The target is bacterial thioredoxin.

Target sequence: MKKLTFILAALWGAIPALAADSAALPRFINLGAGKCIPCKQMTPVRQAIQTEYAGQVEVVFIDVWENRGAGKQYGIRLIPTQIITDASGRELYRHEGYWPKEAVVAKMKELGLELKSPAEAAEAKDKA

Starting antibody Fv, with heavy (HC) and light (LC) chains each numbered sequentially: VH: EVQLLESGGGLVQPGGSLRLSCAASGFTLGNYFMNWVRQAPGKGLEWVSSISKDGGGIYYADSVKGRFTISRDNSKNTLYLQMNSLRAEDTAVYYCAGSRSKTNTDVWGQGTTVTVSS VL: DIQMTQSPSSLSASVGDRVTITCRSSQRISYLLNWYQQKPGKAPKLLIFVADDLYSGVPSRFRGSGSETDFTLTISGLQPEDSATYYCQQTMDFPWTFGGGTKVEIK

Here is the predicted structure of the unmutated complex.
Amino acid sequence: MKKLTFILAALWGAIPALAADSAALPRFINLGAGKCIPCKQMTPVRQAIQTEYAGQVEVVFIDVWENRGAGKQYGIRLIPTQIITDASGRELYRHEGYWPKEAVVAKMKELGLELKSPAEAAEAKDKA
Amino acid sequence: EVQLLESGGGLVQPGGSLRLSCAASGFTLGNYFMNWVRQAPGKGLEWVSSISKDGGGIYYADSVKGRFTISRDNSKNTLYLQMNSLRAEDTAVYYCAGSRSKTNTDVWGQGTTVTVSS
Amino acid sequence: DIQMTQSPSSLSASVGDRVTITCRSSQRISYLLNWYQQKPGKAPKLLIFVADDLYSGVPSRFRGSGSETDFTLTISGLQPEDSATYYCQQTMDFPWTFGGGTKVEIK
């Protein structure tokens, strides 16, 4: 089945002020701290996803050391913790501990998020 | 009933090996961050190892690195600890424990005893 | 490694007393601290998580407080069934570490 990807500019009536001139995106939210060893291991994972899937997922890092209330609001009991949301901000999945990039991407696709890397986009074009 | 049940403990000589199992019932292990915690006779709790629900994050205490291997088989609802090159100081009750922050759930097994004695 | 220093190591108190157990970390751990209760021959049970949230089914006489490096478990109105050893644990970074324990005995 061919995917029809419509980039809708916005959900009417629901655009946050911080993203007023762009469509809301699914989020990959990382809660951690700079000194935490597995949190440091997540840094290249976040950077790779941010680069490879630019414009398709918003990568967010929340430092629970600097934002003491944020961890409690998300119900975080250990760090690092990752939360995947859809474009509306609804939590789809959460994971605790180190999470390799390939596993993160596979989970986001399993959850129904439409993500294509530049390599995947090039491969799909060749098959056409 | 939500339960974790450890097995595979016993008496072993120094340098020997044991494989501990922790079987989950009444819940899906694959949703849980899993841990091994041990307690030597008359002593406090010591964290041994952790594994993320997908198996991608694995952590060990320095005292067991290179000798112990944590693993999980989510299709069998079971957590494992392979213990090699056992030492007298590994003598303890070994608990398996899991947590799931989304449901605010914490589960502990009853423990299995490992005795390393020459 | 983050060292957790727990005091006192033991205490003896009467039913109805207020008891206070302290836990100090060698580094800042924000609020990522748990309290466990363990009775002889039994597995630990979670009492308090993330410094001050009461775990489901735990009596309200148990209260956690503190943040960063200094944490307290308070039992207001000690009961006979509270005779146990209590442990704090940090979950800020690996290796995760427990305090040395506080044995609470009823006079």

All structures and binding effects described here are computed predictions, not experimental measurements.

The first trial makes the mutation LC S30T in CDR-L1, where the serine only grazes the target's Val64 and Arg68. Predicted affinity increases relative to the starting design. The threonine packs against the target's Trp65, probably because its extra methyl group reaches a ring that serine cannot. This variant becomes the reference, the design on which further mutations are made and against which they are judged.

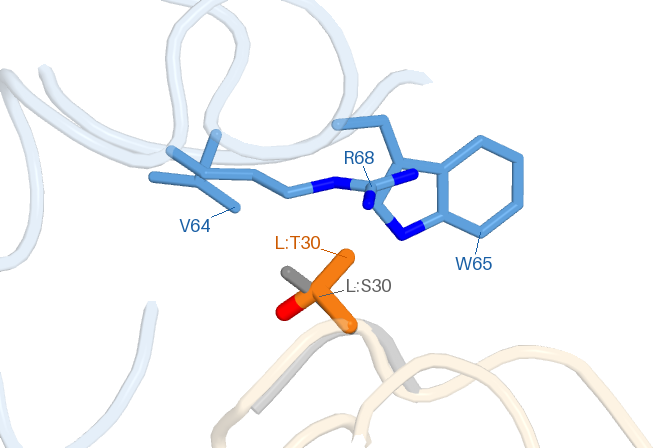
LC S30T, with the old side chain in gray, the new one in orange, and target residues Val64, Trp65 and Arg68 in blue. In every panel, a dashed line is a polar contact in that particular model; the discussion ignores those that don't recur across predictions.

LC F49Y adds a hydroxyl to a framework phenylalanine that lies against the target's Arg77. The mutation is expected to leave affinity essentially intact. Tyrosine makes the same contact, which suggests that the ring does the work and the hydroxyl adds little. The reference keeps phenylalanine.

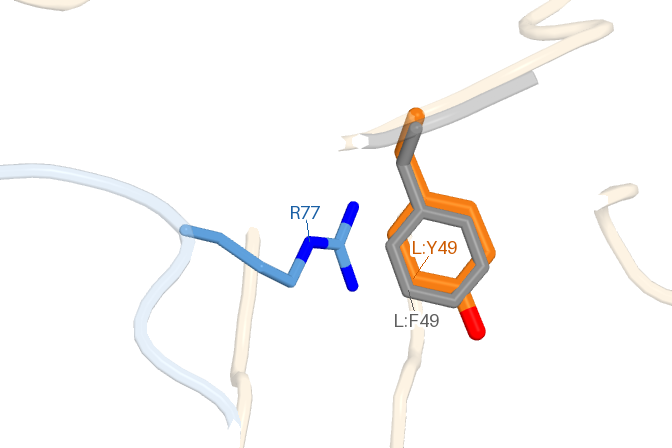
LC F49Y beside target Arg77.

In CDR-L3, LC Asp93 packs against the target's Cys36 and hydrogen-bonds to the backbone of Ile37. What LC D93A produces is weaker predicted binding, and it is set aside. Alanine holds no steady contact with the target. A backbone NH near the start of a helix is a good partner for a carboxylate, and a methyl group offers it nothing.

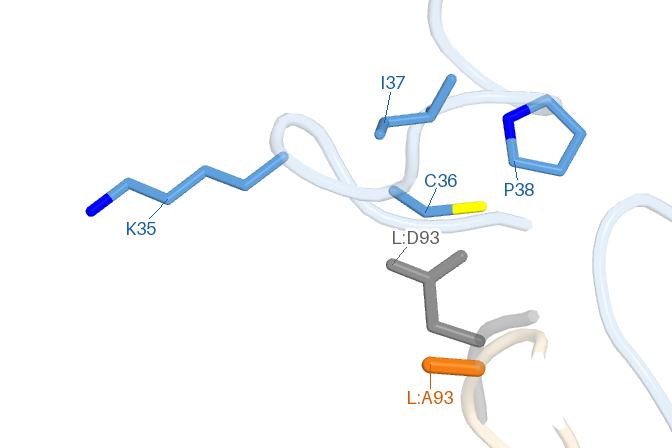
LC D93A with target Lys35, Cys36, Ile37 and Pro38.

The next trial, HC Y59E, replaces a CDR-H2 tyrosine that rests on the target's Pro38 and hydrogen-bonds to the backbone of Tyr98. Predicted affinity falls far below that of the reference. No reliable binding pose emerges, so the cause must be inferred from the original contacts: glutamate has no flat face to lay on proline, and it cannot donate the hydrogen bond that a phenol can. The tyrosine stays.

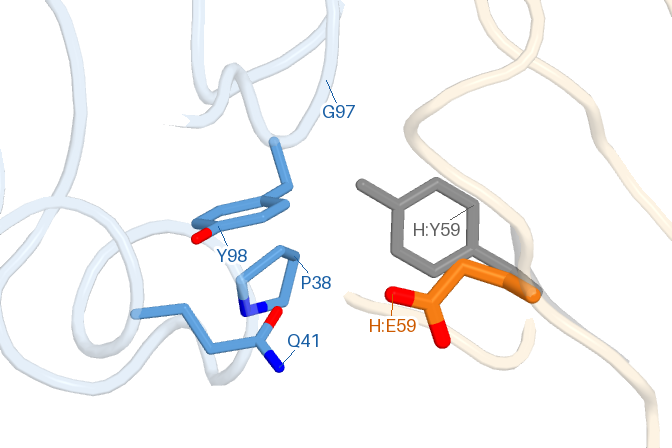
HC Y59E overlaid on the reference pose, with target Pro38, Gln41, Gly97 and Tyr98.

Also in CDR-H2, HC Ser52 lightly brushes the target's His95, Glu96 and Tyr98. HC S52D is expected to lower affinity sharply and is discarded. The complex cannot be modelled with confidence. Aspartate would put a larger, negatively charged group close to the target's Glu96, so crowding and repulsion are both plausible causes.

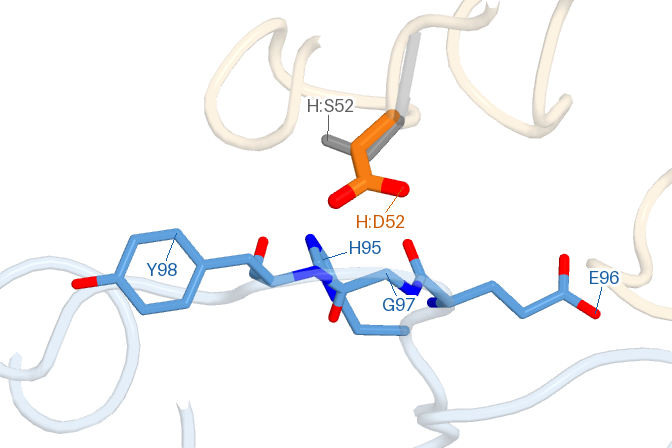
HC S52D overlaid on the reference pose, with target His95, Glu96, Gly97 and Tyr98.

LC Tyr31, in CDR-L1, lies along a target helix at Arg68, Gly71 and Lys72. What LC Y31E produces is roughly unaltered binding in the prediction. The glutamate packs against the target's Gly69 and Gly71 and hydrogen-bonds to the backbone of Gly71 and Lys72. Elsewhere, some contacts form, including a hydrogen bond from HC Lys53 to target Tyr93, while LC Val50 loses its hold on target Lys72 and Arg77. Gains and losses appear to cancel, and the reference is unchanged.

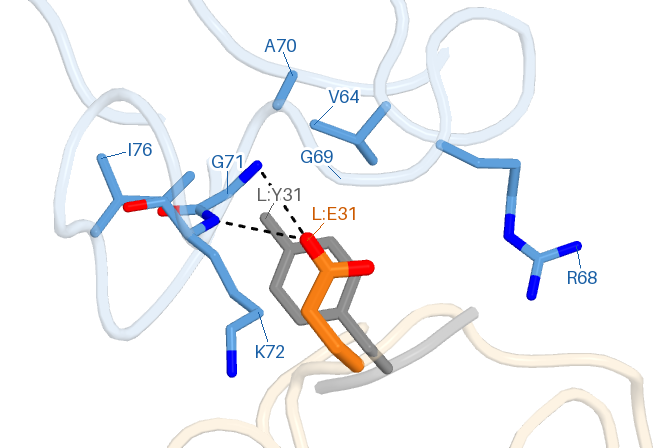
LC Y31E with target Val64, Arg68, Gly69, Gly71, Lys72 and Ile76.

HC R100K exchanges one basic residue for another in CDR-H3, where the arginine has no lasting contact with the target. Predicted affinity about matches the reference. Lysine makes no steady contact either, so a swap that preserves charge probably has little to disturb. It is not carried forward.

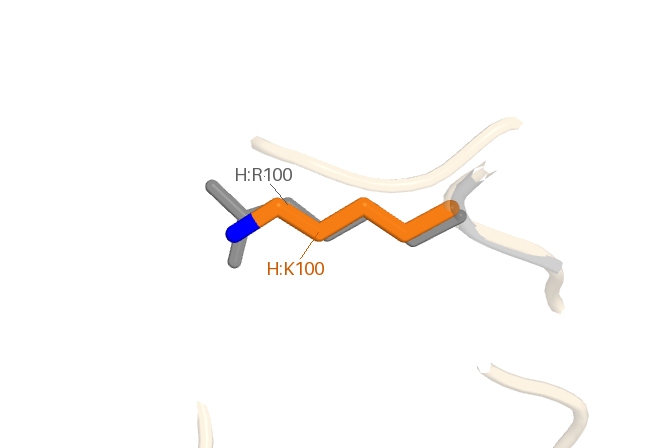
HC R100K, with no target residue near enough to be drawn.

HC Gly57, in CDR-H2, makes only slight contact with the target's Tyr98 in the reference, although the two share a backbone hydrogen bond in the starting model. HC G57D is expected to lower affinity greatly. The variant has no dependable pose. Where two backbones approach so closely there may be no room for a side chain, or the loop may need a conformation that glycine adopts most easily. Glycine is retained.

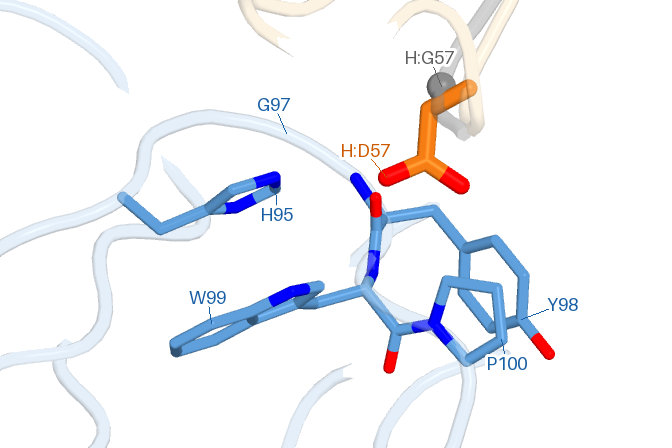
HC G57D overlaid on the reference pose, with target His95, Gly97, Tyr98, Trp99 and Pro100.

HC F33Y adds a hydroxyl to the CDR-H1 ring that packs against the target's Leu78 and Glu96. The result is much weaker predicted binding, and the mutation is rejected. The model settles on no convincing complex. A likely explanation is that the ring is closely enclosed, leaving a hydroxyl without space or a suitable partner. The same exchange is harmless at LC position 49, so how conservative a mutation is depends on its surroundings.

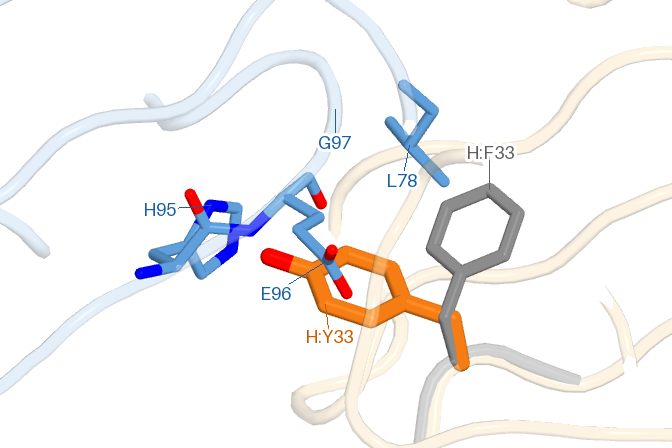
HC F33Y overlaid on the reference pose, with target Leu78, His95, Glu96 and Gly97.

LC D93N returns to the aspartate that contacts the target's Cys36 and the Ile37 backbone, keeping its shape but removing its charge. Predicted affinity is greatly decreased relative to the reference. Asparagine still touches Cys36, but the hydrogen bond is gone, and LC Leu32 loses contact with target Arg77. Since both replacements forfeit that bond, the carboxylate seems to be what matters, and it stays. The contacts do not clearly explain why asparagine fares worse than alanine.

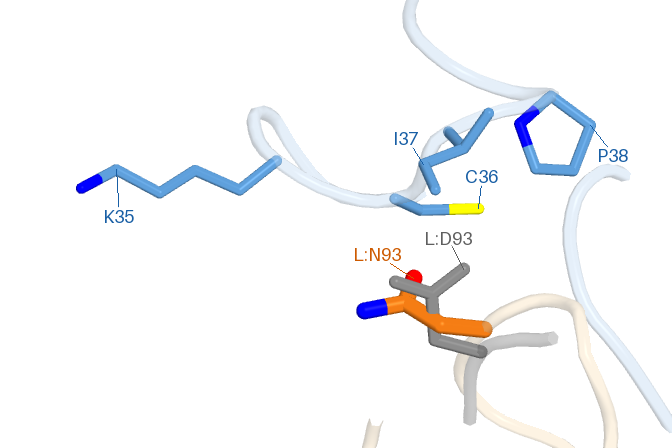
LC D93N with target Lys35, Cys36, Ile37 and Pro38.

In CDR-L1, LC Leu32 packs against the target's Arg77 and Ile79. Its conversion to an isomer, LC L32I, is expected to lower affinity severely. Isoleucine only skims the target loop from Arg77 to Ile79, and LC Val50 loses its contacts with target Lys72 and Arg77. Branching closer to the backbone probably spoils the fit, even though hydrophobicity is preserved. The reference keeps leucine.

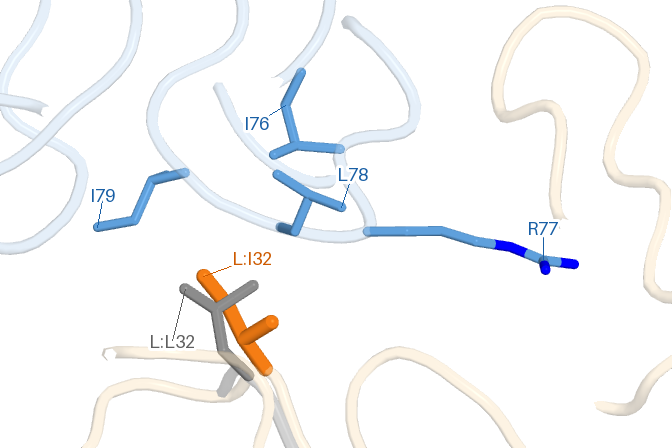
LC L32I with target Ile76, Arg77, Leu78 and Ile79.

LC Y31W enlarges the ring that lies against the target's Arg68, Gly71 and Lys72. What it produces is tighter predicted binding. Tryptophan keeps Arg68 and Gly71, gives up Lys72, and reaches the target's Val64 and Ile76. As with glutamate here, HC Lys53 gains a hydrogen bond to target Tyr93 and LC Val50 loses its contacts, while LC Leu32 now shifts from target Arg77 to Leu78. Because the two variants share much of this rearrangement, the advantage probably comes from the indole covering more nonpolar surface. This variant becomes the reference.

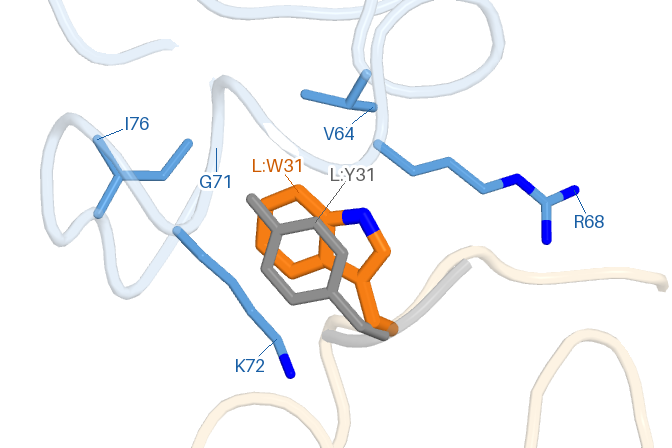
LC Y31W with target Val64, Arg68, Gly71, Lys72 and Ile76.

LC Thr30 now packs against both Val64 and Trp65 of the target. With LC T30R, predicted affinity drops far below the reference. Arginine touches Trp65 and hydrogen-bonds to its backbone, but it loses Val64 and brings a positive charge close to target Arg68. HC Asp54 gains a hydrogen bond to target Trp99, while HC Lys53 loses its bond to Tyr93. Repulsion and poorer packing likely outweigh the new bonds, and threonine remains.

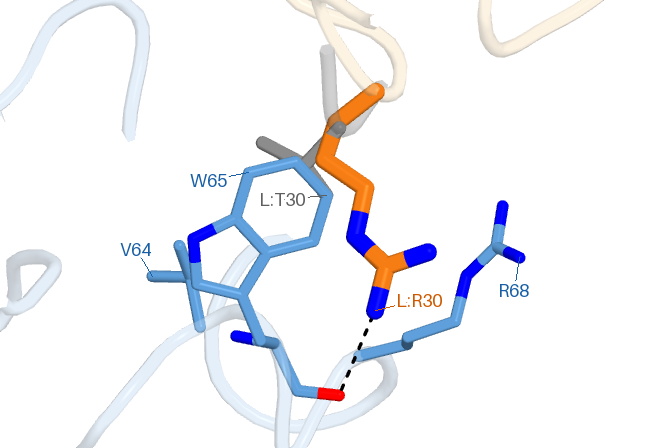
LC T30R with target Val64, Trp65 and Arg68.

Nearby in CDR-L1, LC Arg28 has only glancing contact with the target's Trp65. LC R28L is expected to leave affinity about where it is. Leucine packs on Trp65 and its backbone hydrogen-bonds to target Lys35, but LC Leu32 slips away from target Leu78. These small changes may offset each other, and the mutation is not adopted.

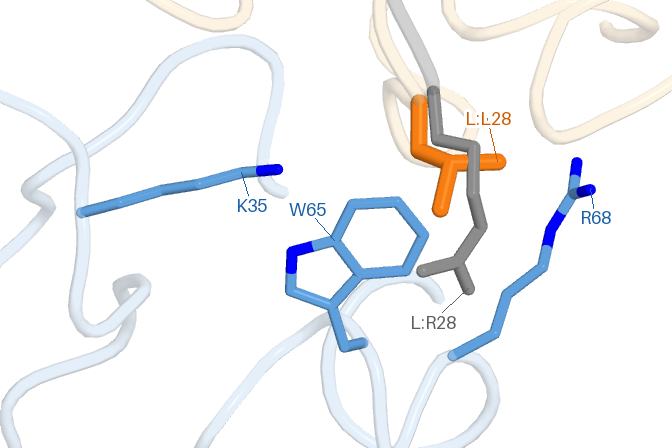
LC R28L with target Lys35, Trp65 and Arg68.

HC G56F places an aromatic ring in CDR-H2, where the glycine scarcely reaches the target's Tyr98 and Pro100. The outcome is tighter predicted binding. Phenylalanine packs against target Pro100 and the helical Ala103, apparently covering a nonpolar patch that glycine leaves unused. Across the interface, LC Asp52 gains a salt bridge to target Arg68, and LC Leu32 loses contact with Leu78. The variant takes over as the reference.

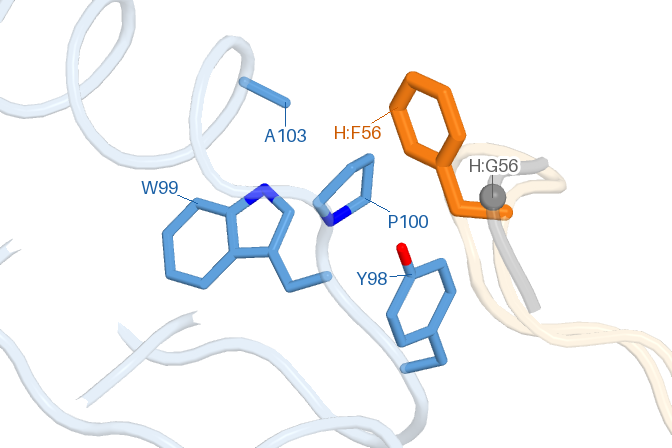
HC G56F with target Tyr98, Trp99, Pro100 and Ala103.

LC L32R puts a long, charged side chain in place of the leucine, which at this stage packs against the target's Ile79. Predicted affinity is far lower than that of the reference, and the mutation is dropped. No trustworthy pose is found. Arginine would probably bury its charge against nonpolar surface near target Arg77. Together with the isoleucine result, this suggests a site that selects for both shape and hydrophobicity.

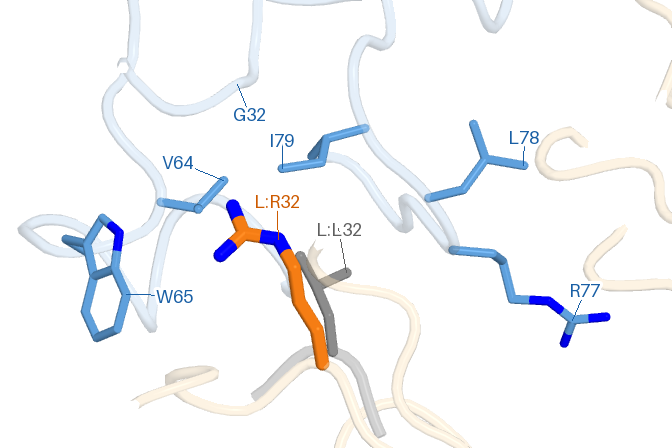
LC L32R overlaid on the reference pose, with target Val64, Trp65, Arg77, Leu78 and Ile79.

LC I29Q introduces a polar side chain at a CDR-L1 position that just brushes the target's Trp65. It is expected to leave affinity largely intact. Glutamine touches Trp65 just as lightly, although LC Met92 loses contact with target Ile79. The position seems to contribute little directly, and isoleucine is kept.

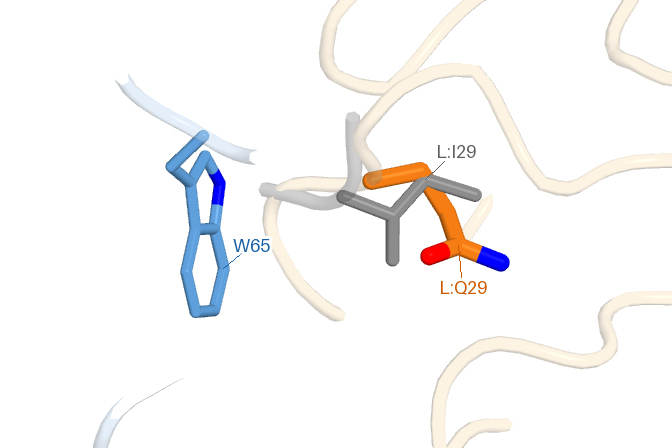
LC I29Q beside target Trp65.

The best design carries LC S30T, LC Y31W and HC G56F. Its interface is modelled with confidence, and it is predicted to bind far better than the starting design.

Final sequence: VH: EVQLLESGGGLVQPGGSLRLSCAASGFTLGNYFMNWVRQAPGKGLEWVSSISKDGFGIYYADSVKGRFTISRDNSKNTLYLQMNSLRAEDTAVYYCAGSRSKTNTDVWGQGTTVTVSS VL: DIQMTQSPSSLSASVGDRVTITCRSSQRITWLLNWYQQKPGKAPKLLIFVADDLYSGVPSRFRGSGSETDFTLTISGLQPEDSATYYCQQTMDFPWTFGGGTKVEIK

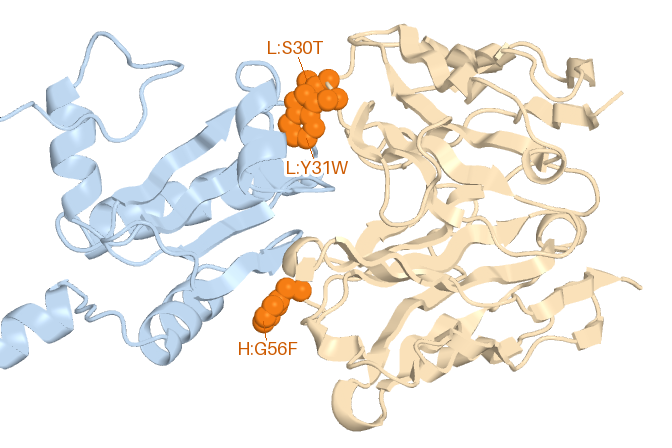
The final complex, with the target in pale blue, the binder in pale orange, and the side chains that differ from the start as orange spheres.

Against this thioredoxin, the predictions favor a closely fitted nonpolar center extended by uncharged packing. HC Phe33 and LC Trp96 meet target Leu78, LC Leu32 and LC Met92 meet Ile79, and HC Tyr59 and LC Phe94 rest on Pro38. The gains come from a compact threonine at LC 30 against target Val64 and Trp65, a broad indole at LC 31 spanning Val64, Arg68, Gly71 and Ile76, and a phenyl ring at HC 56 over Pro100 and Ala103.

Polar groups are favored where they have definite partners. LC Asp93 supplies a carboxylate to the target's Ile37 backbone, and HC Tyr59 bonds to the Tyr98 backbone. The modelled interface also pairs HC Asp106 with target Arg77, and LC Asp52 and LC Asp53 with the basic helix carrying Arg68 and Lys72, although no trial tests those aspartates.

The predictions disfavor acidic side chains at HC 52, 57 and 59, arginine at LC 30 and 32, and loss of the charge at LC 93. They also warn against seemingly mild changes at the center, such as a hydroxyl on HC Phe33 or altered branching at LC Leu32. LC 28, 29 and 49 and HC 100 tolerate the substitutions tried, but offer no predicted gain from them.